# Designing a minibinder for the VirB7 lipoprotein

The target was the type IV secretion system putative lipoprotein VirB7 from an unclassified Sphingopyxis.

Target sequence: MRKILIGLTAAVALAGCQPKPEATTPERDAKAVMEAFWKNTDANRFGANGALLADDIVFIDPIWGRYEGKEAATRFLAQFEGAGDGCCTLDRLVTDGNVGWAFWTLHAPNDEQPWVGVYQVKDGKIVFYQDIHQRVYSAEEQAAHKAAFKQAQDAKKSAKTRG

Starting binder: MDEEREREARELIRIFIRFLENNFDDPALQKFARDLKSVPEDDFEALRKIIEKYRRDHPGEDDITVRIQARLFLRLLR

All structures and binding outcomes described here were computed, not measured in experiments.

## 1. Gln69Met

Gln69Met, in binder helix 4, left predicted affinity essentially unchanged. Glutamine had hydrogen-bonded to the target's Trp101 and lain against that ring, Val118 and Ile132. Methionine reached only Ile132, so those other contacts seemed dispensable. The starting design remained the parent sequence.

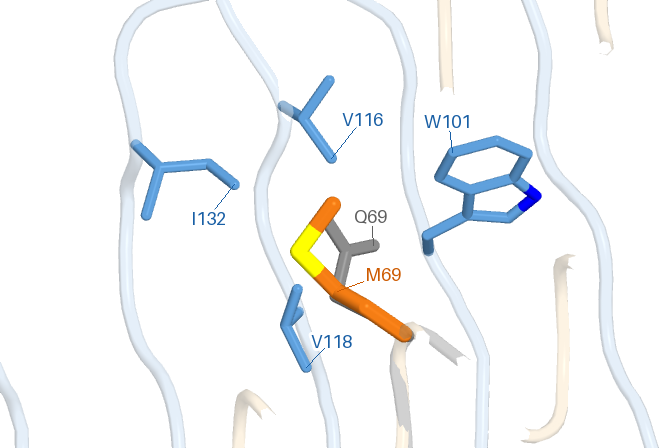
Gln69Met near target Trp101, Val118 and Ile132, with the old side chain gray, the new one orange and target residues blue. These views use one predicted model apiece and draw its polar contacts as dashes; the discussion ignores those that don't recur across predictions.

## 2. Arg18Ala

Arg18Ala, in helix 1, was predicted to stabilize the complex and entered the parent sequence. Alanine still touched the target's Gln134 but gave up arginine's hydrogen bond to its backbone. The contacts did not explain the gain, though holding a long, flexible side chain still may have cost more than the bond repaid.

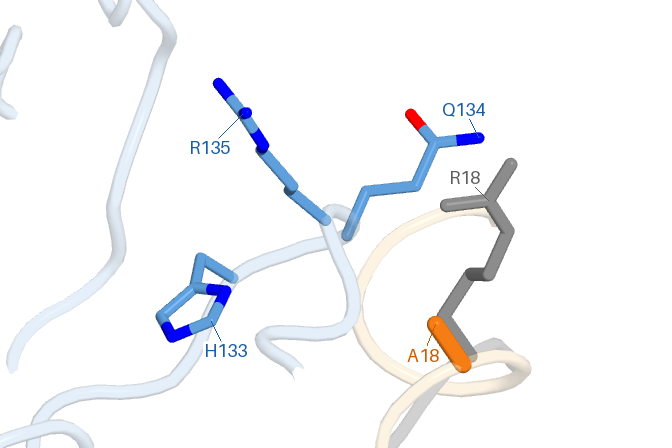
Arg18Ala beside target His133, Gln134 and Arg135.

## 3. Ile15Leu

With Ile15Leu in helix 1, the design was far less likely to bind, by the model, and the mutation was dropped. Isoleucine had rested on the target's Ile132, His133 and Gln134. Leucine kept Gln134 but traded the other two for Val116, and binder Phe19 lost touch with target Gln130. Since the two side chains are isomers, shape probably mattered more than hydrophobicity.

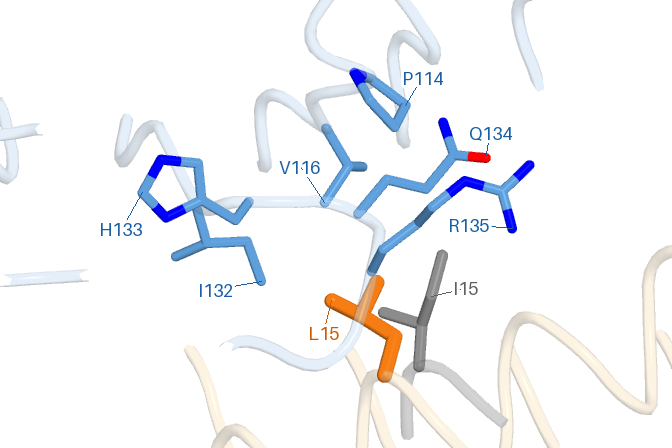
Ile15Leu among target Val116, Ile132, His133 and Gln134.

## 4. Thr65Val

Thr65Val, in helix 4, lowered predicted affinity and was not kept. Valine retained contact with the target's Phe128 and Gln130 and added Ile132, but could not form threonine's hydrogen bond to Gln130. Binder Phe19 again lost Gln130. A branched side chain may have been a poor fit here without a hydroxyl to compensate.

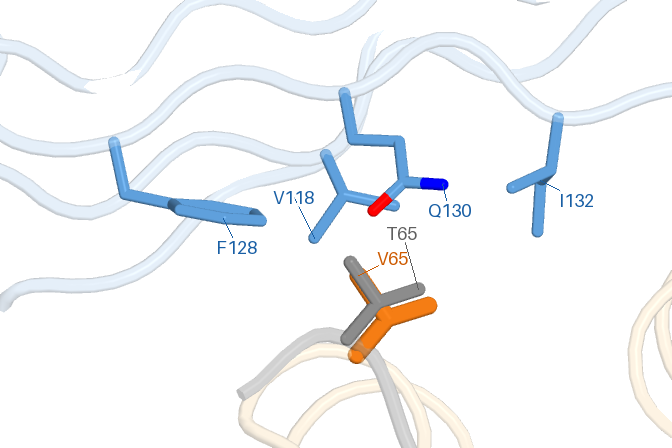
Thr65Val with target Phe128, Gln130 and Ile132.

## 5. Phe73Tyr

By the model, Phe73Tyr made the design about as likely to bind as the parent sequence, which stayed in place. Both rings leaned on the target's Trp101 from helix 4, and the added hydroxyl found no partner on the target.

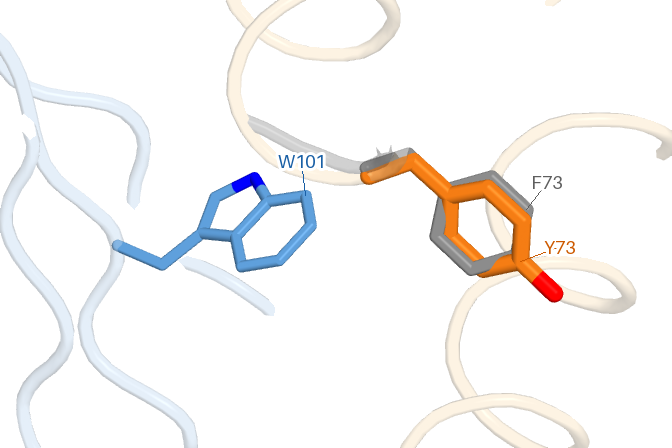
Phe73Tyr next to target Trp101.

## 6. Arg75Lys

Predicted affinity was higher with Arg75Lys, and this helix 4 mutation was carried forward. Lysine preserved the salt bridge to the target's Asp96 and hydrogen-bonded to the backbone of Thr95. Its compact charged tip may have suited this spot, but arginine made the same backbone bond in some other models, so the contacts explained the gain only weakly.

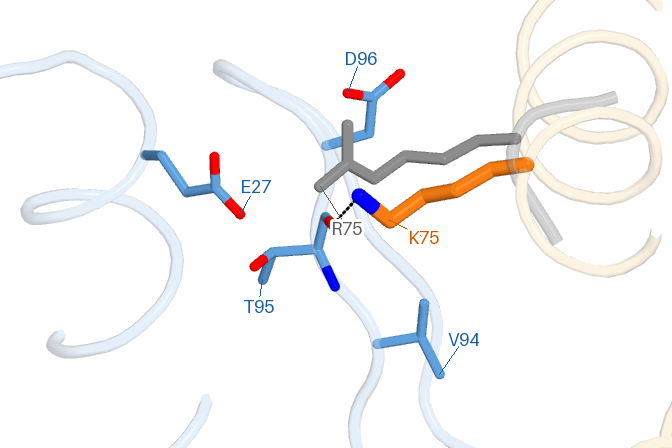
Arg75Lys near target Glu27, Thr95 and Asp96.

## 7. Ile64Thr

Ile64Thr, in the loop before helix 4, was predicted to destabilize the complex and was set aside. Isoleucine had sat against the target's Phe128, which the smaller, more polar threonine only grazed. Binder Lys75 also lost its salt bridge to target Asp96. Either loss could have contributed.

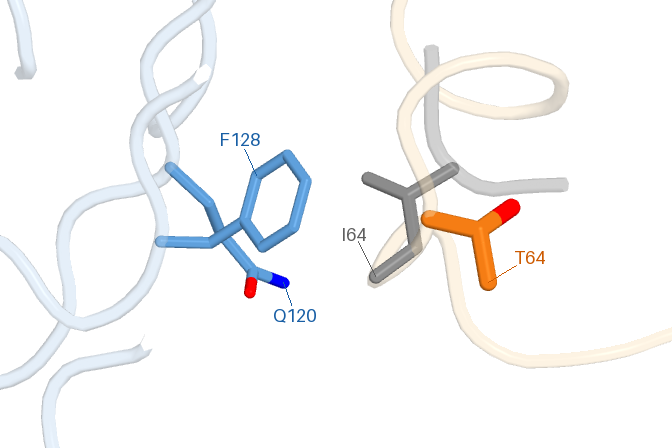
Ile64Thr near target Gln120 and Phe128.

## 8. Phe19Thr and Lys75Arg

Together, Phe19Thr and Lys75Arg gave a much lower predicted affinity, leaving the parent sequence as it was. In helix 1, phenylalanine had spanned the target's Gln130 and Ile132, whereas threonine met only Ile132. Arginine kept lysine's contacts and added a salt bridge to target Glu27. The missing ring was the likelier cause, although step 6 had also favored lysine and this pair could not separate the effects.

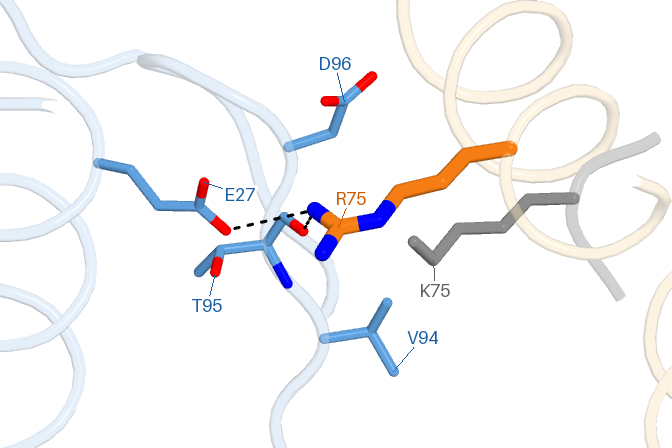
Lys75Arg with target Glu27, Thr95 and Asp96.

## 9. Phe19Leu

Phe19Leu alone was predicted to destabilize the complex severely and was discarded. Like threonine, leucine held on to the target's Ile132 but lost Gln130, and binder Ile15 slipped off target His133. The position apparently needed the reach and flat face of a ring, beyond simple hydrophobicity.

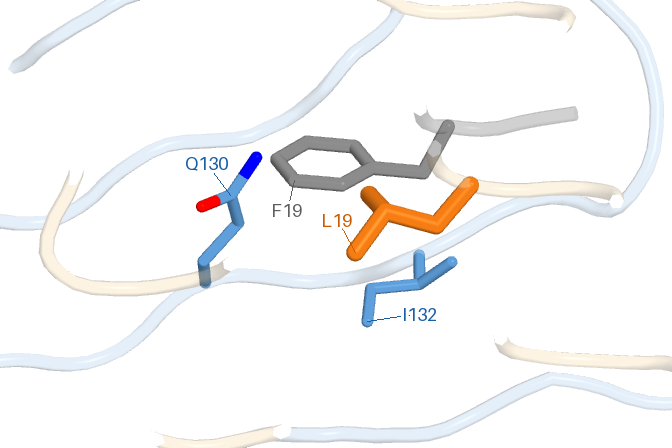
Phe19Leu beside target Gln130 and Ile132.

## 10. Arg71Asp

Arg71Asp, in helix 4, left the design far less likely to bind, by the model, and was not retained. Arginine had formed a salt bridge and a backbone hydrogen bond with the target's Asp96 while lying against Val99. Aspartate made no lasting contact, and the binder shifted position. Replacing an attractive charge with a repulsive one probably removed an anchor.

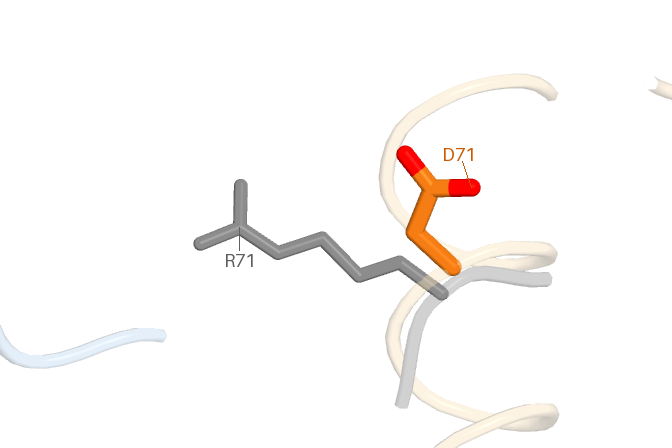
Arg71Asp, with the old binder laid onto the new pose and no target residue close enough to be drawn.

## 11. Arg7Glu, Leu12Met, Ile64Thr and Gln69Thr

The combination of Arg7Glu, Leu12Met, Ile64Thr and Gln69Thr raised predicted affinity and became the parent sequence. In helix 1, Leu12 had touched only the target's Trp101 in the previous parent, while the more flexible methionine also reached Phe103 and Val116. Thr69 exchanged contacts with target Val118 and Ile132 for packing and a hydrogen bond with Trp101. Position 7 had no stable target contact before or after.

Thr64, unfavorable alone in step 7, now maintained contact with target Phe128. Better coverage around Trp101 was a plausible source of the gain, but no single mutation could be credited.

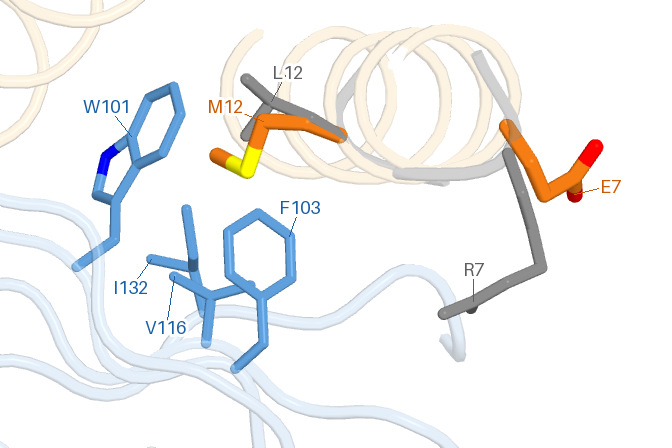
Leu12Met and Arg7Glu, with target Trp101, Phe103 and Val116.

## 12. Glu11Lys, Phe19His, Arg67Tyr and Leu72Asn

Glu11Lys, Phe19His, Arg67Tyr and Leu72Asn together made binding far less likely, by the model, and none was kept. The variant could not be placed reliably, so its contacts were unknown. In the parent sequence, Leu72 of helix 4 had covered the target's Asp96, Val99, Gly100 and Trp101, and Phe19 had covered Gln130 and Ile132. Glu11 had touched target Pro114, while Arg67 had no regular partner. Making positions 19 and 72 polar may have done the most damage.

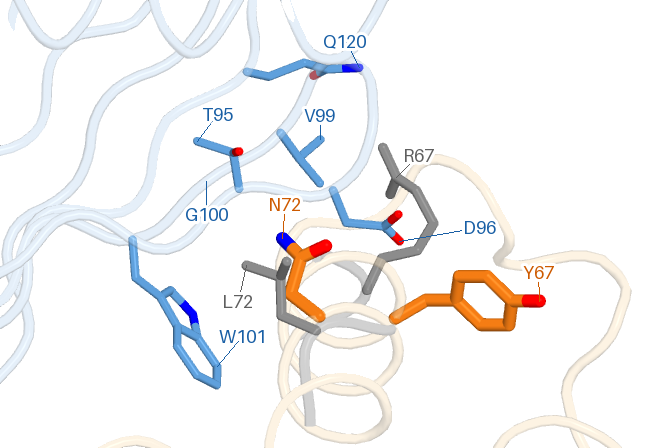
Leu72Asn and Arg67Tyr, laid onto the earlier design's pose, with target Asp96, Val99, Gly100 and Trp101.

## 13. Glu8Ile and Thr65Ala

Glu8Ile with Thr65Ala was predicted to stabilize the complex, and both joined the parent sequence. In helix 1, isoleucine gave up glutamate's salt bridge to the target's Arg92 but packed against Arg92, Val94 and Phe103. Alanine lost the hydrogen bond to target Gln130 and contact with Ile132, nestling against Val118, Phe128 and Gln130.

The binder shifted, with its Glu11 taking over the Arg92 salt bridge and its Asp62 forming a backbone hydrogen bond with target Gln120. Added hydrophobic contact and less bulk at position 65 may both have helped, but neither mutation was tested alone.

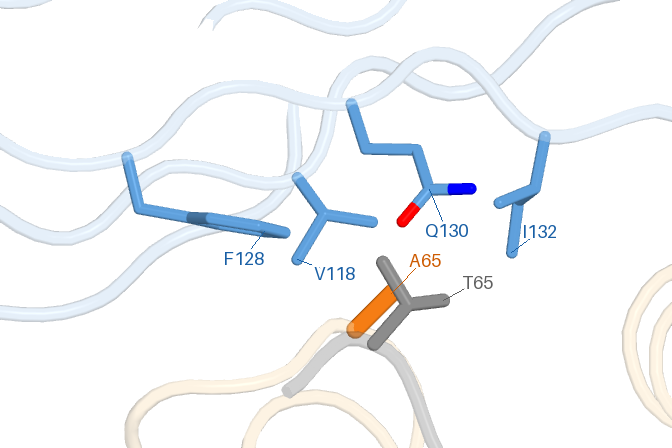
Thr65Ala among target Val118, Phe128, Gln130 and Ile132.

## 14. Met12Ala, Ile15Asn, Ala65Ile and Arg71His

Predicted affinity fell sharply with Met12Ala, Ile15Asn, Ala65Ile and Arg71His, so the parent sequence stood. No dependable binding arrangement emerged. Met12 and Ile15 had covered the target's Trp101, Phe103, Val116, Ile132 and His133, and their replacements offered much less hydrophobic surface. Histidine was unlikely to reproduce Arg71's bonds to target Asp96 and Asn98, and isoleucine may have crowded position 65. The individual effects could not be separated.

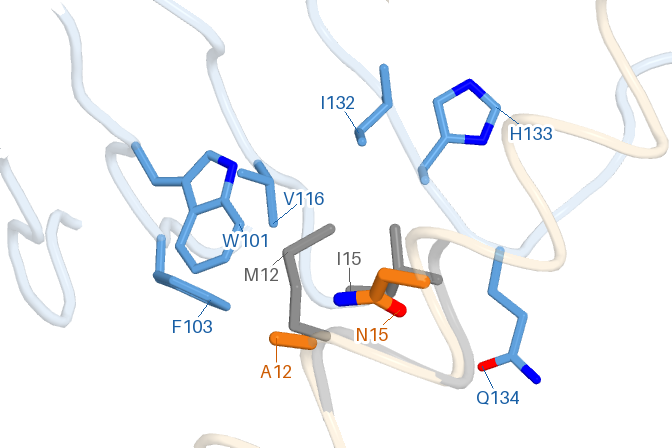
Ile15Asn and Met12Ala, laid onto the earlier design's pose, with target Trp101, Phe103, Val116, Ile132 and His133.

## 15. Ala65Arg

Ala65Arg was predicted to destabilize the complex greatly and was dropped. Arginine lost alanine's contacts with the target's Val118 and Phe128, touching Ile60 and Gln130 instead. The binder moved, and its Asp62 lost the bond to target Gln120. The site was probably too tight for a long, charged side chain.

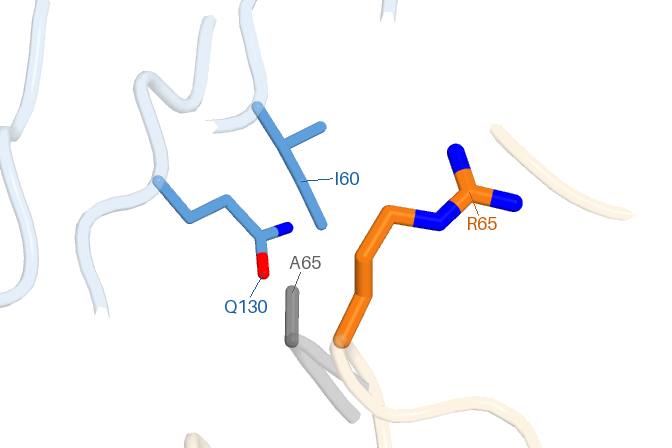
Ala65Arg near target Ile60 and Gln130, with the old binder laid onto the new pose.

## The final design and what the target favors

The best design came from step 13. It carried Arg7Glu, Glu8Ile, Leu12Met, Arg18Ala, Ile64Thr, Thr65Ala, Gln69Thr and Arg75Lys, and had a confidently modelled interface and much higher predicted affinity than the start.

Final binder: MDEEREEIAREMIRIFIAFLENNFDDPALQKFARDLKSVPEDDFEALRKIIEKYRRDHPGEDDTAVRITARLFLKLLR

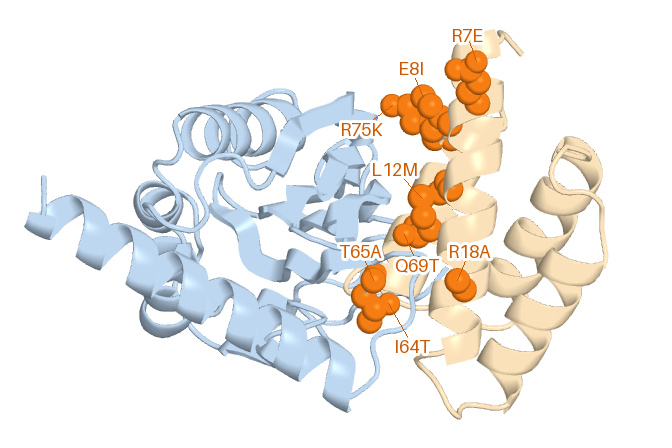
The final complex, with the target pale blue, the binder pale orange and side chains that differ from the start as orange spheres.

The predictions favored helices 1 and 4 laying hydrophobic side chains across the target's strands. The clearest preferences were for binder Ile15 and Phe19 over target Gln130, Ile132 and His133, where even leucine was a poor substitute. Binder Ile8, Met12, Thr69 and Leu72 covered the patch around target Trp101 and Phe103, though the evidence for them came from combined mutations. Small residues suited binder positions 18 and 65, and either phenylalanine or tyrosine served at 73.

Near the target's Asp96, the predictions favored positive charge, with arginine at binder position 71 and lysine at 75. They argued against an acidic residue at 71, a smaller side chain at 19, and a bulky or branched hydrophobic one at 65.